# Reshaping a nanobody interface with a DUF7344 protein

The target is a DUF7344 domain-containing protein from Halobacteria, possibly a single domain of it: MQDADIWQSVSKALGDKTRRRVLVALLELPNPDDTLSVPEDVDAGDRDETALETALYHNHLPLLEQAGYIRWDRDAGRVGVGDAFEEIRPVLRLLHDNRADLPDDWV

The starting binder is a 116-residue nanobody: EVQLVESGGGLVQPGRSLTLSCAASGFDVDINVVGWYRQAPGKQRELVAAIGIGMKLHADSVKGRFTISRDNAKNSIYLQMNSLRPEDTALYYCAAKDLSTGEYYWGQGTQVTVSS

Computed backbone of the complex, before any changes:
Amino acid sequence: MQDADIWQSVSKALGDKTRRRVLVALLELPNPDDTLSVPEDVDAGDRDETALETALYHNHLPLLEQAGYIRWDRDAGRVGVGDAFEEIRPVLRLLHDNRADLPDDWV
Amino acid sequence: EVQLVESGGGLVQPGRSLTLSCAASGFDVDINVVGWYRQAPGKQRELVAAIGIGMKLHADSVKGRFTISRDNAKNSIYLQMNSLRPEDTALYYCAAKDLSTGEYYWGQGTQVTVSS
Repeated sequence: MQDADIWQSVSKALGDKTRRRVLVALLELPNPDDTLSVPEDVDAGDRDETALETALYHNHLPLLEQAGYIRWDRDAGRVGVGDAFEEIRPVLRLLHDNRADLPDDWV
Repeated sequence: EVQLVESGGGLVQPGRSLTLSCAASGFDVDINVVGWYRQAPGKQRELVAAIGIGMKLHADSVKGRFTISRDNAKNSIYLQMNSLRPEDTALYYCAAKDLSTGEYYWGQGTQVTVSS
């Protein structure tokens, strides 16, 4: 049950470019206790910041928080690693280490 | 062997700008987390800015004034420092983090002094 739940949750989380970008940013944090300021720290500059923030707040961050991959302080606009982040970290590292085989815009 | 070599530090007046450069060898700046740290006398070393595949972050104390960037063709990272203040005076280090081991590599540092 837990393994099936993990794969389903991981697959859903990775199904969107914005969610992949947030998760990789968390993987890259200099210290595990650091947090990201959203949208600023994950903004690639390739879309309207207002549209990005809206999608993050209404769709992507709630999905990642419900899965336990992030810890989200909505009022402060801060995102950190969640209690379940270690379930997705190995997959994120596999993708990161093999990024030459991925589409250029996978994040 | 990983090497990080900083340059661009100096003595400048408040309100002026500097650009720090860090040339990397022995690893690739476009696939690892790289950044700038600083240490002022009597203080702990602190993160100034970091850049990776998924993020570009700056410490709150430098947001709007400092900008990290990288040039993958030159295997280098930069720190554009605008509107410098005396409290920015510090030894600035280039650093790289190997995500697979968690190990940090450090340059020797370049001194930035902001004084009238």

The site centers on target Glu28, a helical residue followed by a loop carrying Leu29 and Pro30. All three binding loops of the nanobody (CDR1, CDR2 and CDR3) meet this segment, and the interface extends to target Asp41, His96 and Arg99. Residues are numbered sequentially along each chain, without an antibody numbering scheme.

All structures and binding outcomes here are computed predictions, and none comes from an experiment. Each design is compared with the parent sequence, the best one found up to that point.

## Around target Glu28

The first design combines G52A in CDR2 with L99V in CDR3. Binder Gly52 only grazes target Glu28, while Leu99 rests against target Glu28 and His96. The modelled interaction gets weaker, and the parent sequence stays. Ala52 now meets target Glu28, Val99 keeps only His96, and new contacts appear elsewhere, including a salt bridge from binder Asp60 to target Arg78. These contacts do not readily explain the decline.

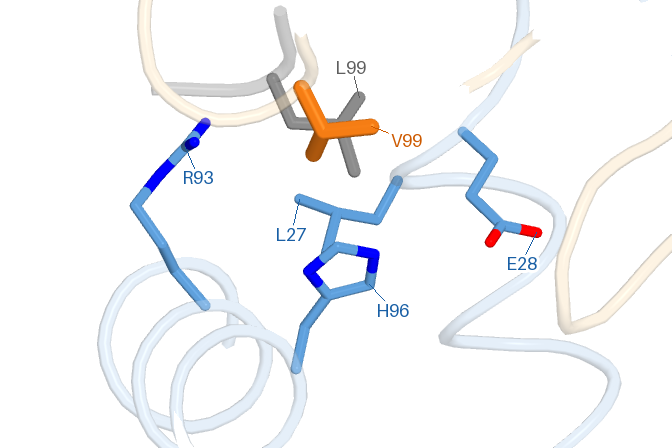
L99V is shown with the old side chain in gray, the new one in orange, and target Leu27, Glu28, Arg93 and His96 in blue. Here and below, any dashes link polar atoms that lie close in one sampled model; the text follows the consensus of the predictions, so the two can differ.

V33T changes a CDR1 valine that lies against target Glu28. The substitution is predicted to impair binding and is set aside. Threonine, similar in shape but bearing a hydroxyl, hydrogen bonds to the Glu28 backbone. In this parent sequence, the bond may not repay the lost packing and the cost of taking a polar group out of water.

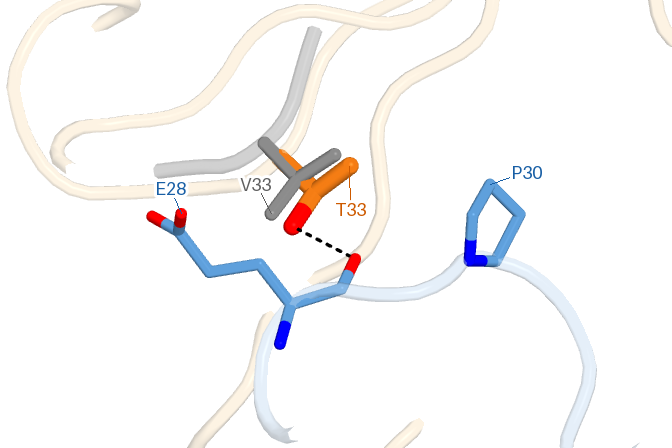
V33T is shown beside target Glu28 and Pro30.

The next design pairs G54V with L99V. Binder Gly54, in CDR2, makes a backbone hydrogen bond to target Glu28, and Leu99 touches target Glu28 and His96. The pair is predicted to be advantageous and enters the parent sequence. Val54 keeps the bond and adds packing against target Arg21, Val24, Ala25 and Val107, while Val99 meets target Leu27 and His96. Binder Met55 also gains contacts, although Leu57 loses its packing against target Asp41. Covering a largely nonpolar patch on the helix plausibly helps, but neither substitution is tested alone.

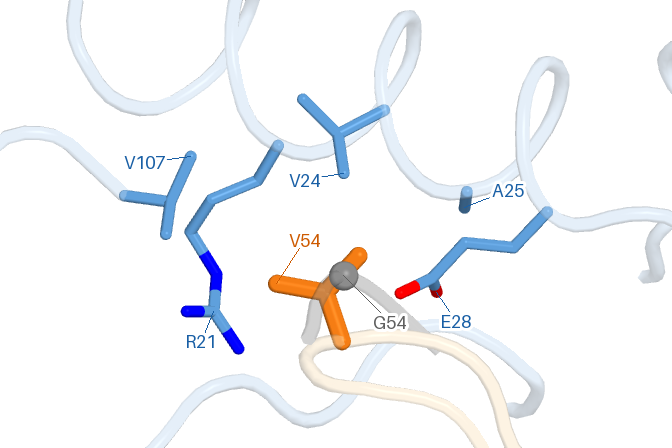
G54V is shown with target Arg21, Val24, Ala25, Glu28 and Val107.

K56H and V99Y alter a CDR2 lysine whose backbone bonds to that of target Asp41, and the valine touching target Leu27 and His96. They are predicted to be tolerated, with no clear gain, so neither is kept. His56 retains the backbone bond and reaches target Asp43, while Tyr99 only brushes target Arg93 and His96. Binder Lys97 and Ser100 lose hydrogen bonds, so gains and losses may cancel.

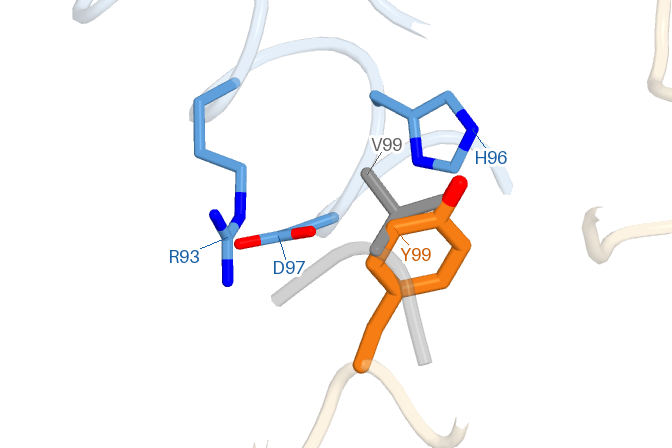
V99Y is shown near target Arg93, His96 and Asp97, with the old binder laid onto the new pose.

V33K comes together with I53N. Binder Val33 contacts target Glu28, while Ile53 in CDR2 bonds to Glu28 through its backbone and, in this parent sequence, leans on target Val24 and Trp106. The combination is predicted to be severely damaging and is dropped. No reliable binding arrangement emerges, so the loss cannot be traced to a particular contact or substitution.

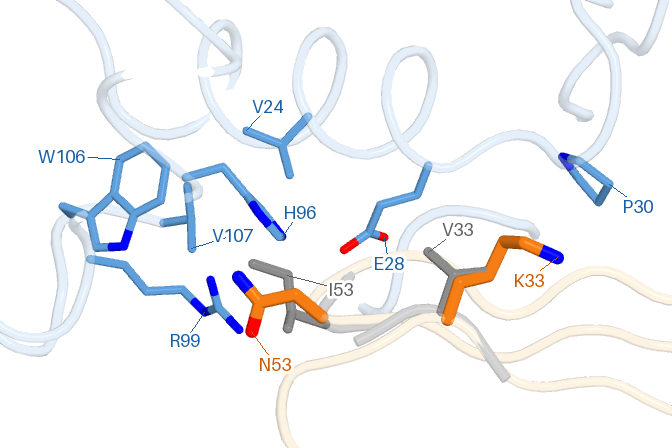
I53N and V33K are shown with target residues including Val24, Glu28, Pro30 and Trp106.

## Along CDR2

G52R puts a long, charged side chain where binder Gly52 scarcely reaches target Glu28. Predicted binding weakens, and glycine stays. Arg52 lies against Glu28 without forming a salt bridge. New contacts form with target Asp34, Ser37 and Asp41, but binder Ile31, Val33 and Leu47 lose their packing. The bulky arginine probably shifts the nanobody on the site.

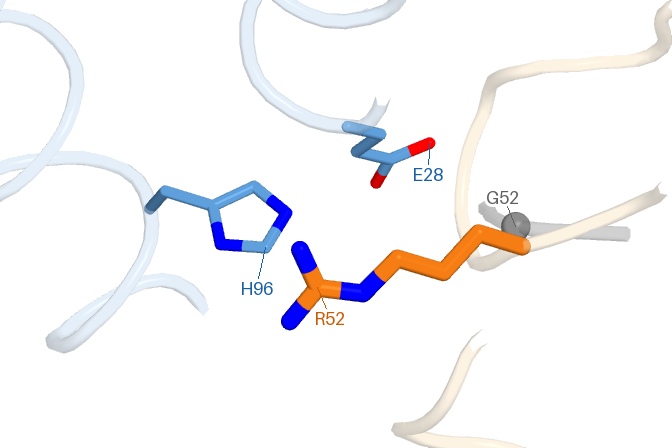
G52R is shown beside target Glu28 and His96.

M55V shortens a residue that touches target Ala25, Glu28, Leu29 and Pro30 and makes a backbone hydrogen bond to Glu28. The modelled interaction is essentially unchanged, and the parent sequence keeps methionine. Val55 preserves the bond and the contacts with target Ala25 and Glu28, suggesting that the longer reach to the loop adds little.

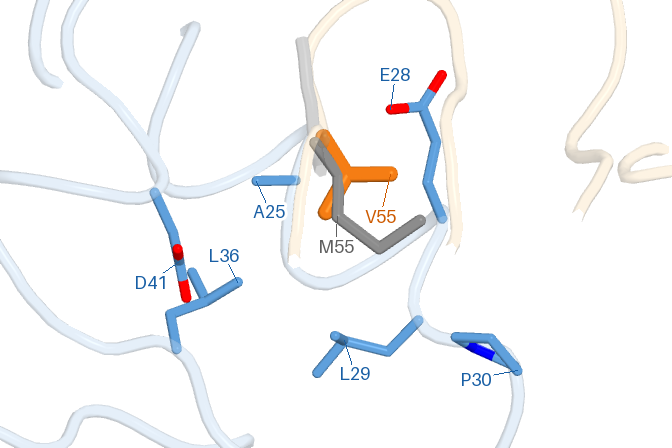
M55V is shown with target residues including Ala25, Glu28, Leu29 and Pro30.

Another design joins G52A to L57I. Both old residues make only glancing contact, Gly52 with target Glu28 and Leu57 with target Leu29, Pro30, Asp34, Thr35 and Asp41. The modelled interaction gets stronger, and both substitutions are carried forward. Ala52 settles against target Glu28, and Ile57 against target Pro30 and Asp41. An added methyl group and a shifted branch may tighten a loose fit, though their separate contributions are unknown.

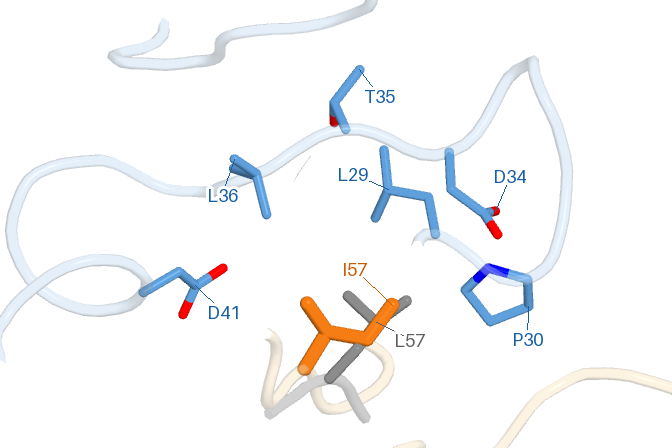
L57I is shown with target residues including Pro30, Asp34 and Asp41.

## CDR2, CDR3 and the target Pro30 loop

I53G is combined with Y104V. Binder Ile53 now rests on target His96 and Arg99 while keeping its backbone bond to Glu28, and Tyr104 in CDR3 hydrogen bonds to the backbone of target Pro30. This design is predicted to impair binding greatly and is discarded. The nanobody cannot be placed with confidence. Glycine may loosen CDR2, but there are no dependable contacts to test that idea.

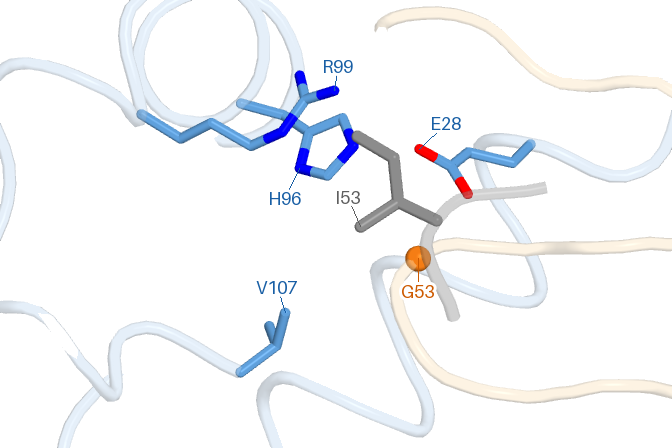
I53G is shown with target Glu28, His96, Arg99 and Val107.

K97M and Y104Q replace CDR3 residues that hydrogen bond to the target backbone, Lys97 at Leu29 and Tyr104 at Pro30. Together they are predicted to be damaging, so the parent sequence stands. Met97 only skims target Glu28, Leu29 and Pro30, and Gln104 makes no lasting contact. Both bonds disappear, and this design alone cannot tell which loss matters.

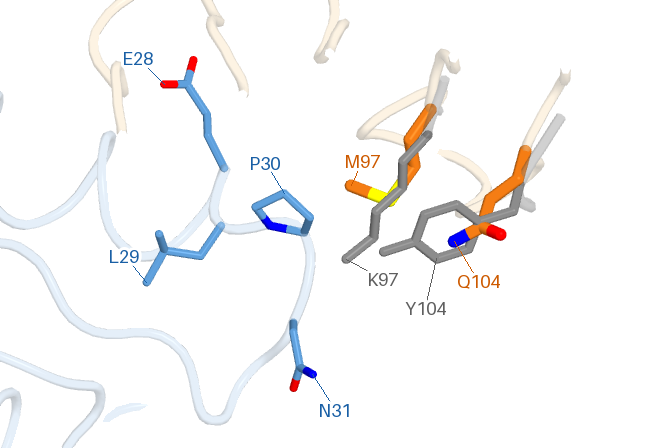
K97M and Y104Q are shown with target Glu28, Leu29, Pro30 and Asn31.

V54P and Y104N change the valine that covers the target helix and bonds to Glu28, along with the tyrosine bonded to target Pro30. The modelled interaction gets much weaker, and neither is kept. No trustworthy complex is obtained. Proline lacks an amide hydrogen and restricts the backbone, so it could disrupt CDR2 bonding, although Asn104 may contribute too.

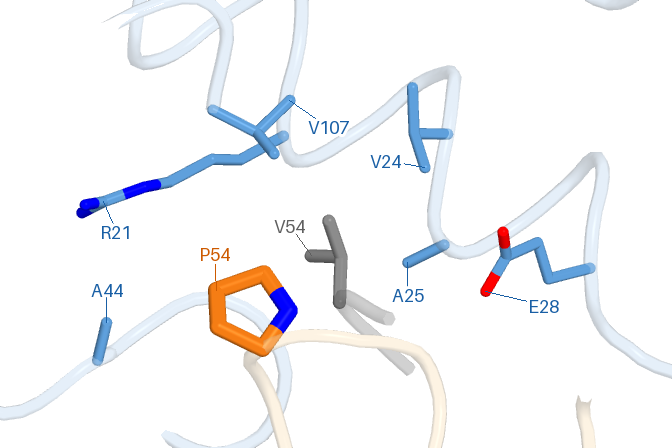
V54P is shown with target residues including Arg21, Val24, Ala25 and Glu28.

K97M on its own replaces the lysine bonded to the backbone of target Leu29. Predicted binding falls sharply, and lysine stays. Met97 makes only faint contact with target Glu28. The likely problem is that its side chain cannot donate the hydrogen bond and supplies almost no packing in exchange.

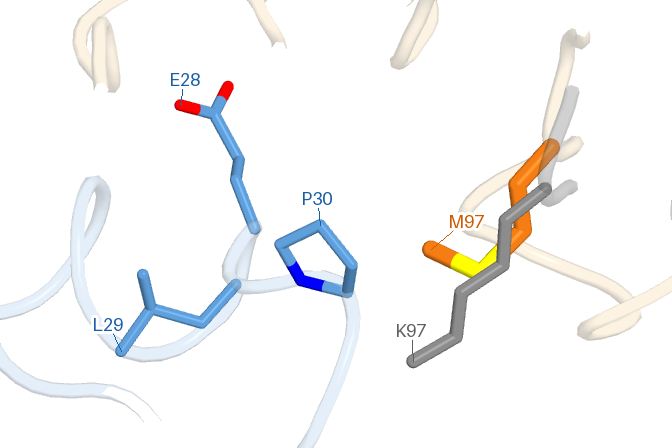
K97M is shown with target Glu28, Leu29 and Pro30.

K56T changes a CDR2 lysine that, in the current parent sequence, hardly touches target Asp41. The substitution is predicted to impair binding and is not adopted. Thr56 makes the same marginal contact, so the interface offers no clear explanation.

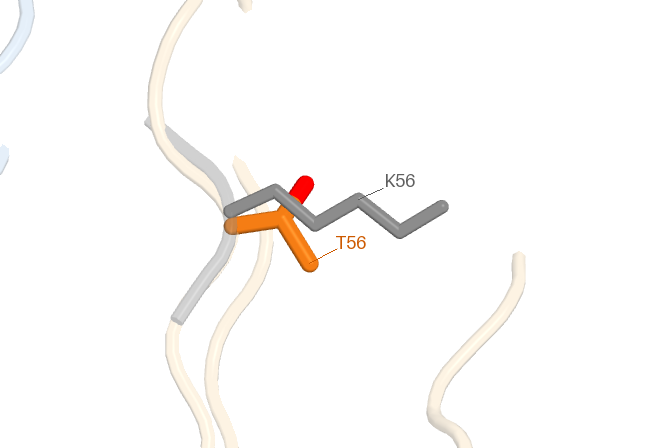
K56T is shown with no target residue near enough to be drawn.

Y104Q, now alone, replaces the tyrosine bonded to the backbone of target Pro30. It is predicted to improve binding and joins the parent sequence. Gln104 has no stable target contact, so the contacts leave the gain unexplained. The result does point to K97M as the harmful half of their earlier pairing, and shows that a modelled hydrogen bond can be dispensable.

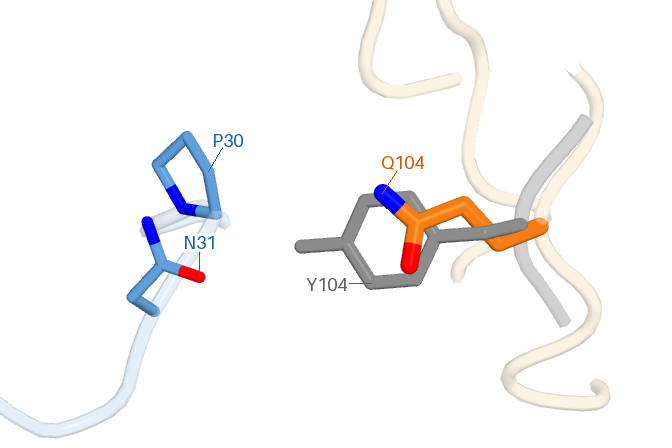
Y104Q is shown near target Pro30 and Asn31.

## From target Glu28 toward His96 and Asp41

V33T is next paired with I53K. Binder Val33 lies against target Glu28, while Ile53 bonds to Glu28 through its backbone and touches target His96 and Arg99. The modelled interaction gets stronger, making this the new parent sequence. Thr33 bonds to the backbone of target Glu28 and also meets Pro30. Lys53 keeps the backbone bond but gives up the packing. Elsewhere, binder Lys63 gains a hydrogen bond to target Ser37, and Lys97 loses one to target Pro30. Since V33T alone was unfavorable earlier, either Lys53 supplies the gain or threonine fits better in its changed surroundings.

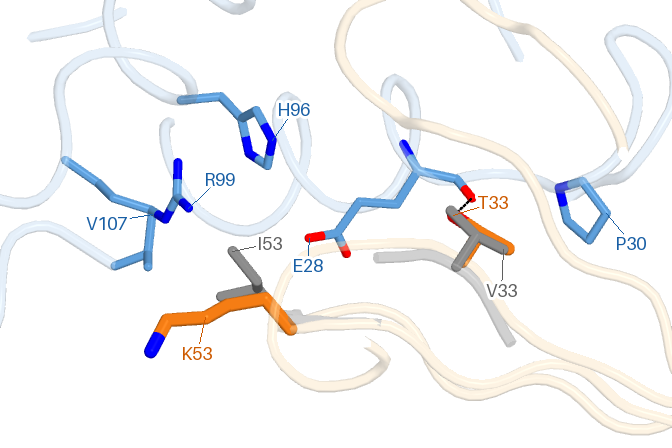
I53K and V33T are shown with target Glu28, Pro30, His96, Arg99 and Val107.

V99W and S100G alter neighbors in CDR3. Val99 contacts target Leu27 and His96, while Ser100 hydrogen bonds to target Asp97 and, through its backbone, to Arg93. The pair is predicted to be damaging and is left behind. Trp99 keeps the packing and bonds to target Arg93, His96 and Asp97, but Gly100 merely brushes Arg93. Losing the serine's bonds, or making the loop more flexible, may outweigh what the large ring adds.

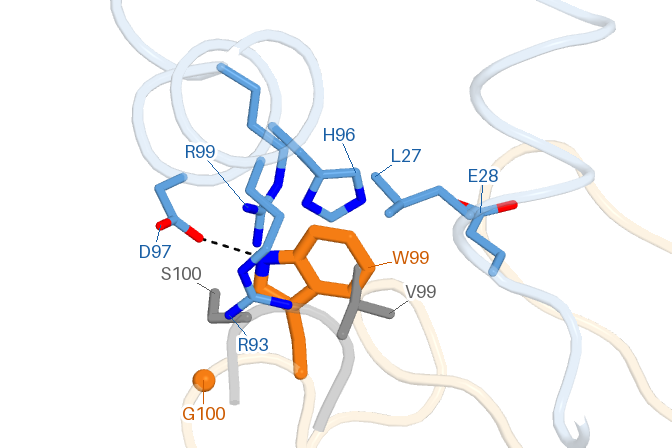
V99W and S100G are shown with target residues including Leu27, Arg93, His96 and Asp97.

K97R and S100Y replace the lysine bonded to target Leu29 and the serine bonded to target Arg93 and Asp97. Predicted binding is far weaker, and the parent sequence is retained. Arg97 rests on target Pro30 and Tyr100 on target Arg93 and Asp97, without the former hydrogen bonds. Arg97 also approaches target Arg89, so charge repulsion may add to the loss, despite a new backbone bond from binder Ile31 to target His96.

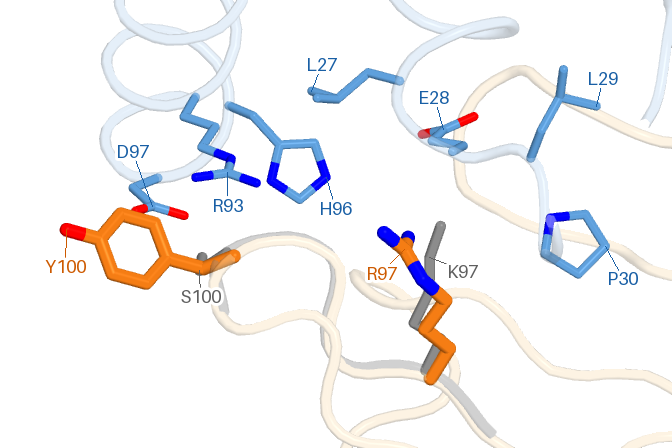
K97R and S100Y are shown with target residues including Leu29, Pro30, Arg93 and Asp97.

I57H accompanies K97F. Binder Ile57 currently sits against target Pro30 and Asp34, and Lys97 bonds to the backbone of target Leu29. The design is predicted to be tolerated but does not displace the parent sequence. His57 hydrogen bonds to target Asp41, and Phe97 spreads over target Glu28, Leu29 and Pro30. Binder Lys63 gains a salt bridge to target Glu40, while binder Tyr37, Leu47 and Ala50 lose contacts with the target loop. The ring's packing or the other new contacts may offset the missing lysine bond.

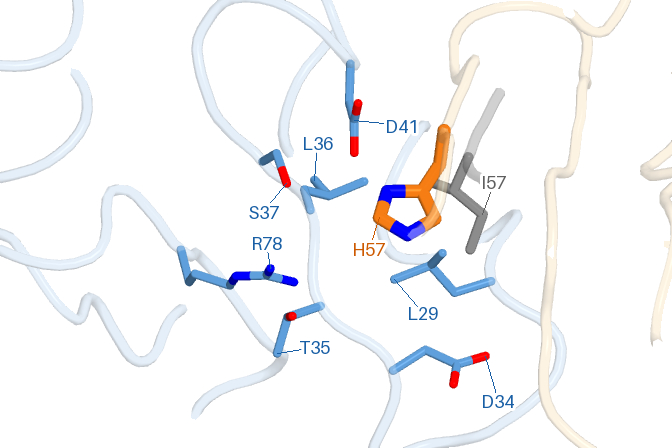
I57H is shown with target residues including Asp34, Ser37 and Asp41.

K53R exchanges one positive side chain for another at a position whose backbone bonds to target Glu28. Predicted binding holds level, and lysine stays. Arg53 keeps that bond but lies near the like-charged target Arg99, and binder Ser100 loses its backbone bond to target Arg93. The two side chains may be interchangeable because the main contact here comes from the backbone.

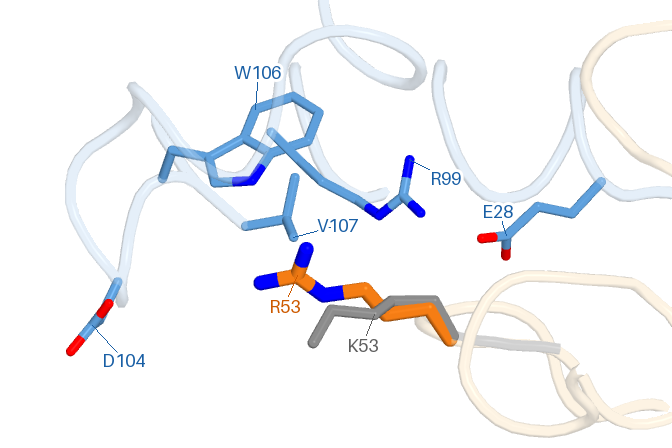
K53R is shown with target Glu28, Arg99, Asp104, Trp106 and Val107.

## The whole interface

The best design carries V33T, G52A, I53K, G54V, L57I, L99V and Y104Q. Its interface is modelled with confidence, and it is predicted to bind far better than the starting nanobody.

Its sequence is: EVQLVESGGGLVQPGRSLTLSCAASGFDVDINTVGWYRQAPGKQRELVAAIAKVMKIHADSVKGRFTISRDNAKNSIYLQMNSLRPEDTALYYCAAKDVSTGEQYWGQGTQVTVSS

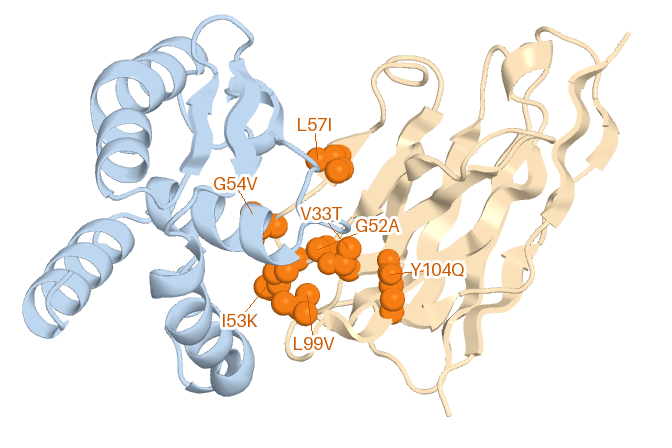
The final complex is shown with the target in pale blue, the binder in pale orange, and side chains that differ from the start as orange spheres.

The predictions favor a binder that holds target Glu28 through the backbone of CDR2 positions 53 to 55, with modest nonpolar side chains nearby. Binder Ala52 meets target Glu28, Val54 covers the helix around target Val24, and Ile57 rests on target Pro30. Position 55 accepts methionine or valine, and position 53 lysine or arginine. Binder Thr33 is favored only in the design that also introduces Lys53.

In CDR3, the predictions favor Lys97 bonded to the backbone of target Leu29, a compact Val99 against target Leu27 and His96, and a small polar Ser100 bonded to target Arg93 and Asp97. They also prefer glutamine to tyrosine at binder position 104, and lysine to threonine at CDR2 position 56, for reasons the contacts do not reveal.

They argue against bulky arginine at binder position 52 and against removing the Lys97 bond without compensation. Glycine or asparagine at 53, lysine at 33, proline at 54, arginine at 97 and replacement of Ser100 also call for caution, although each appears only alongside a second substitution.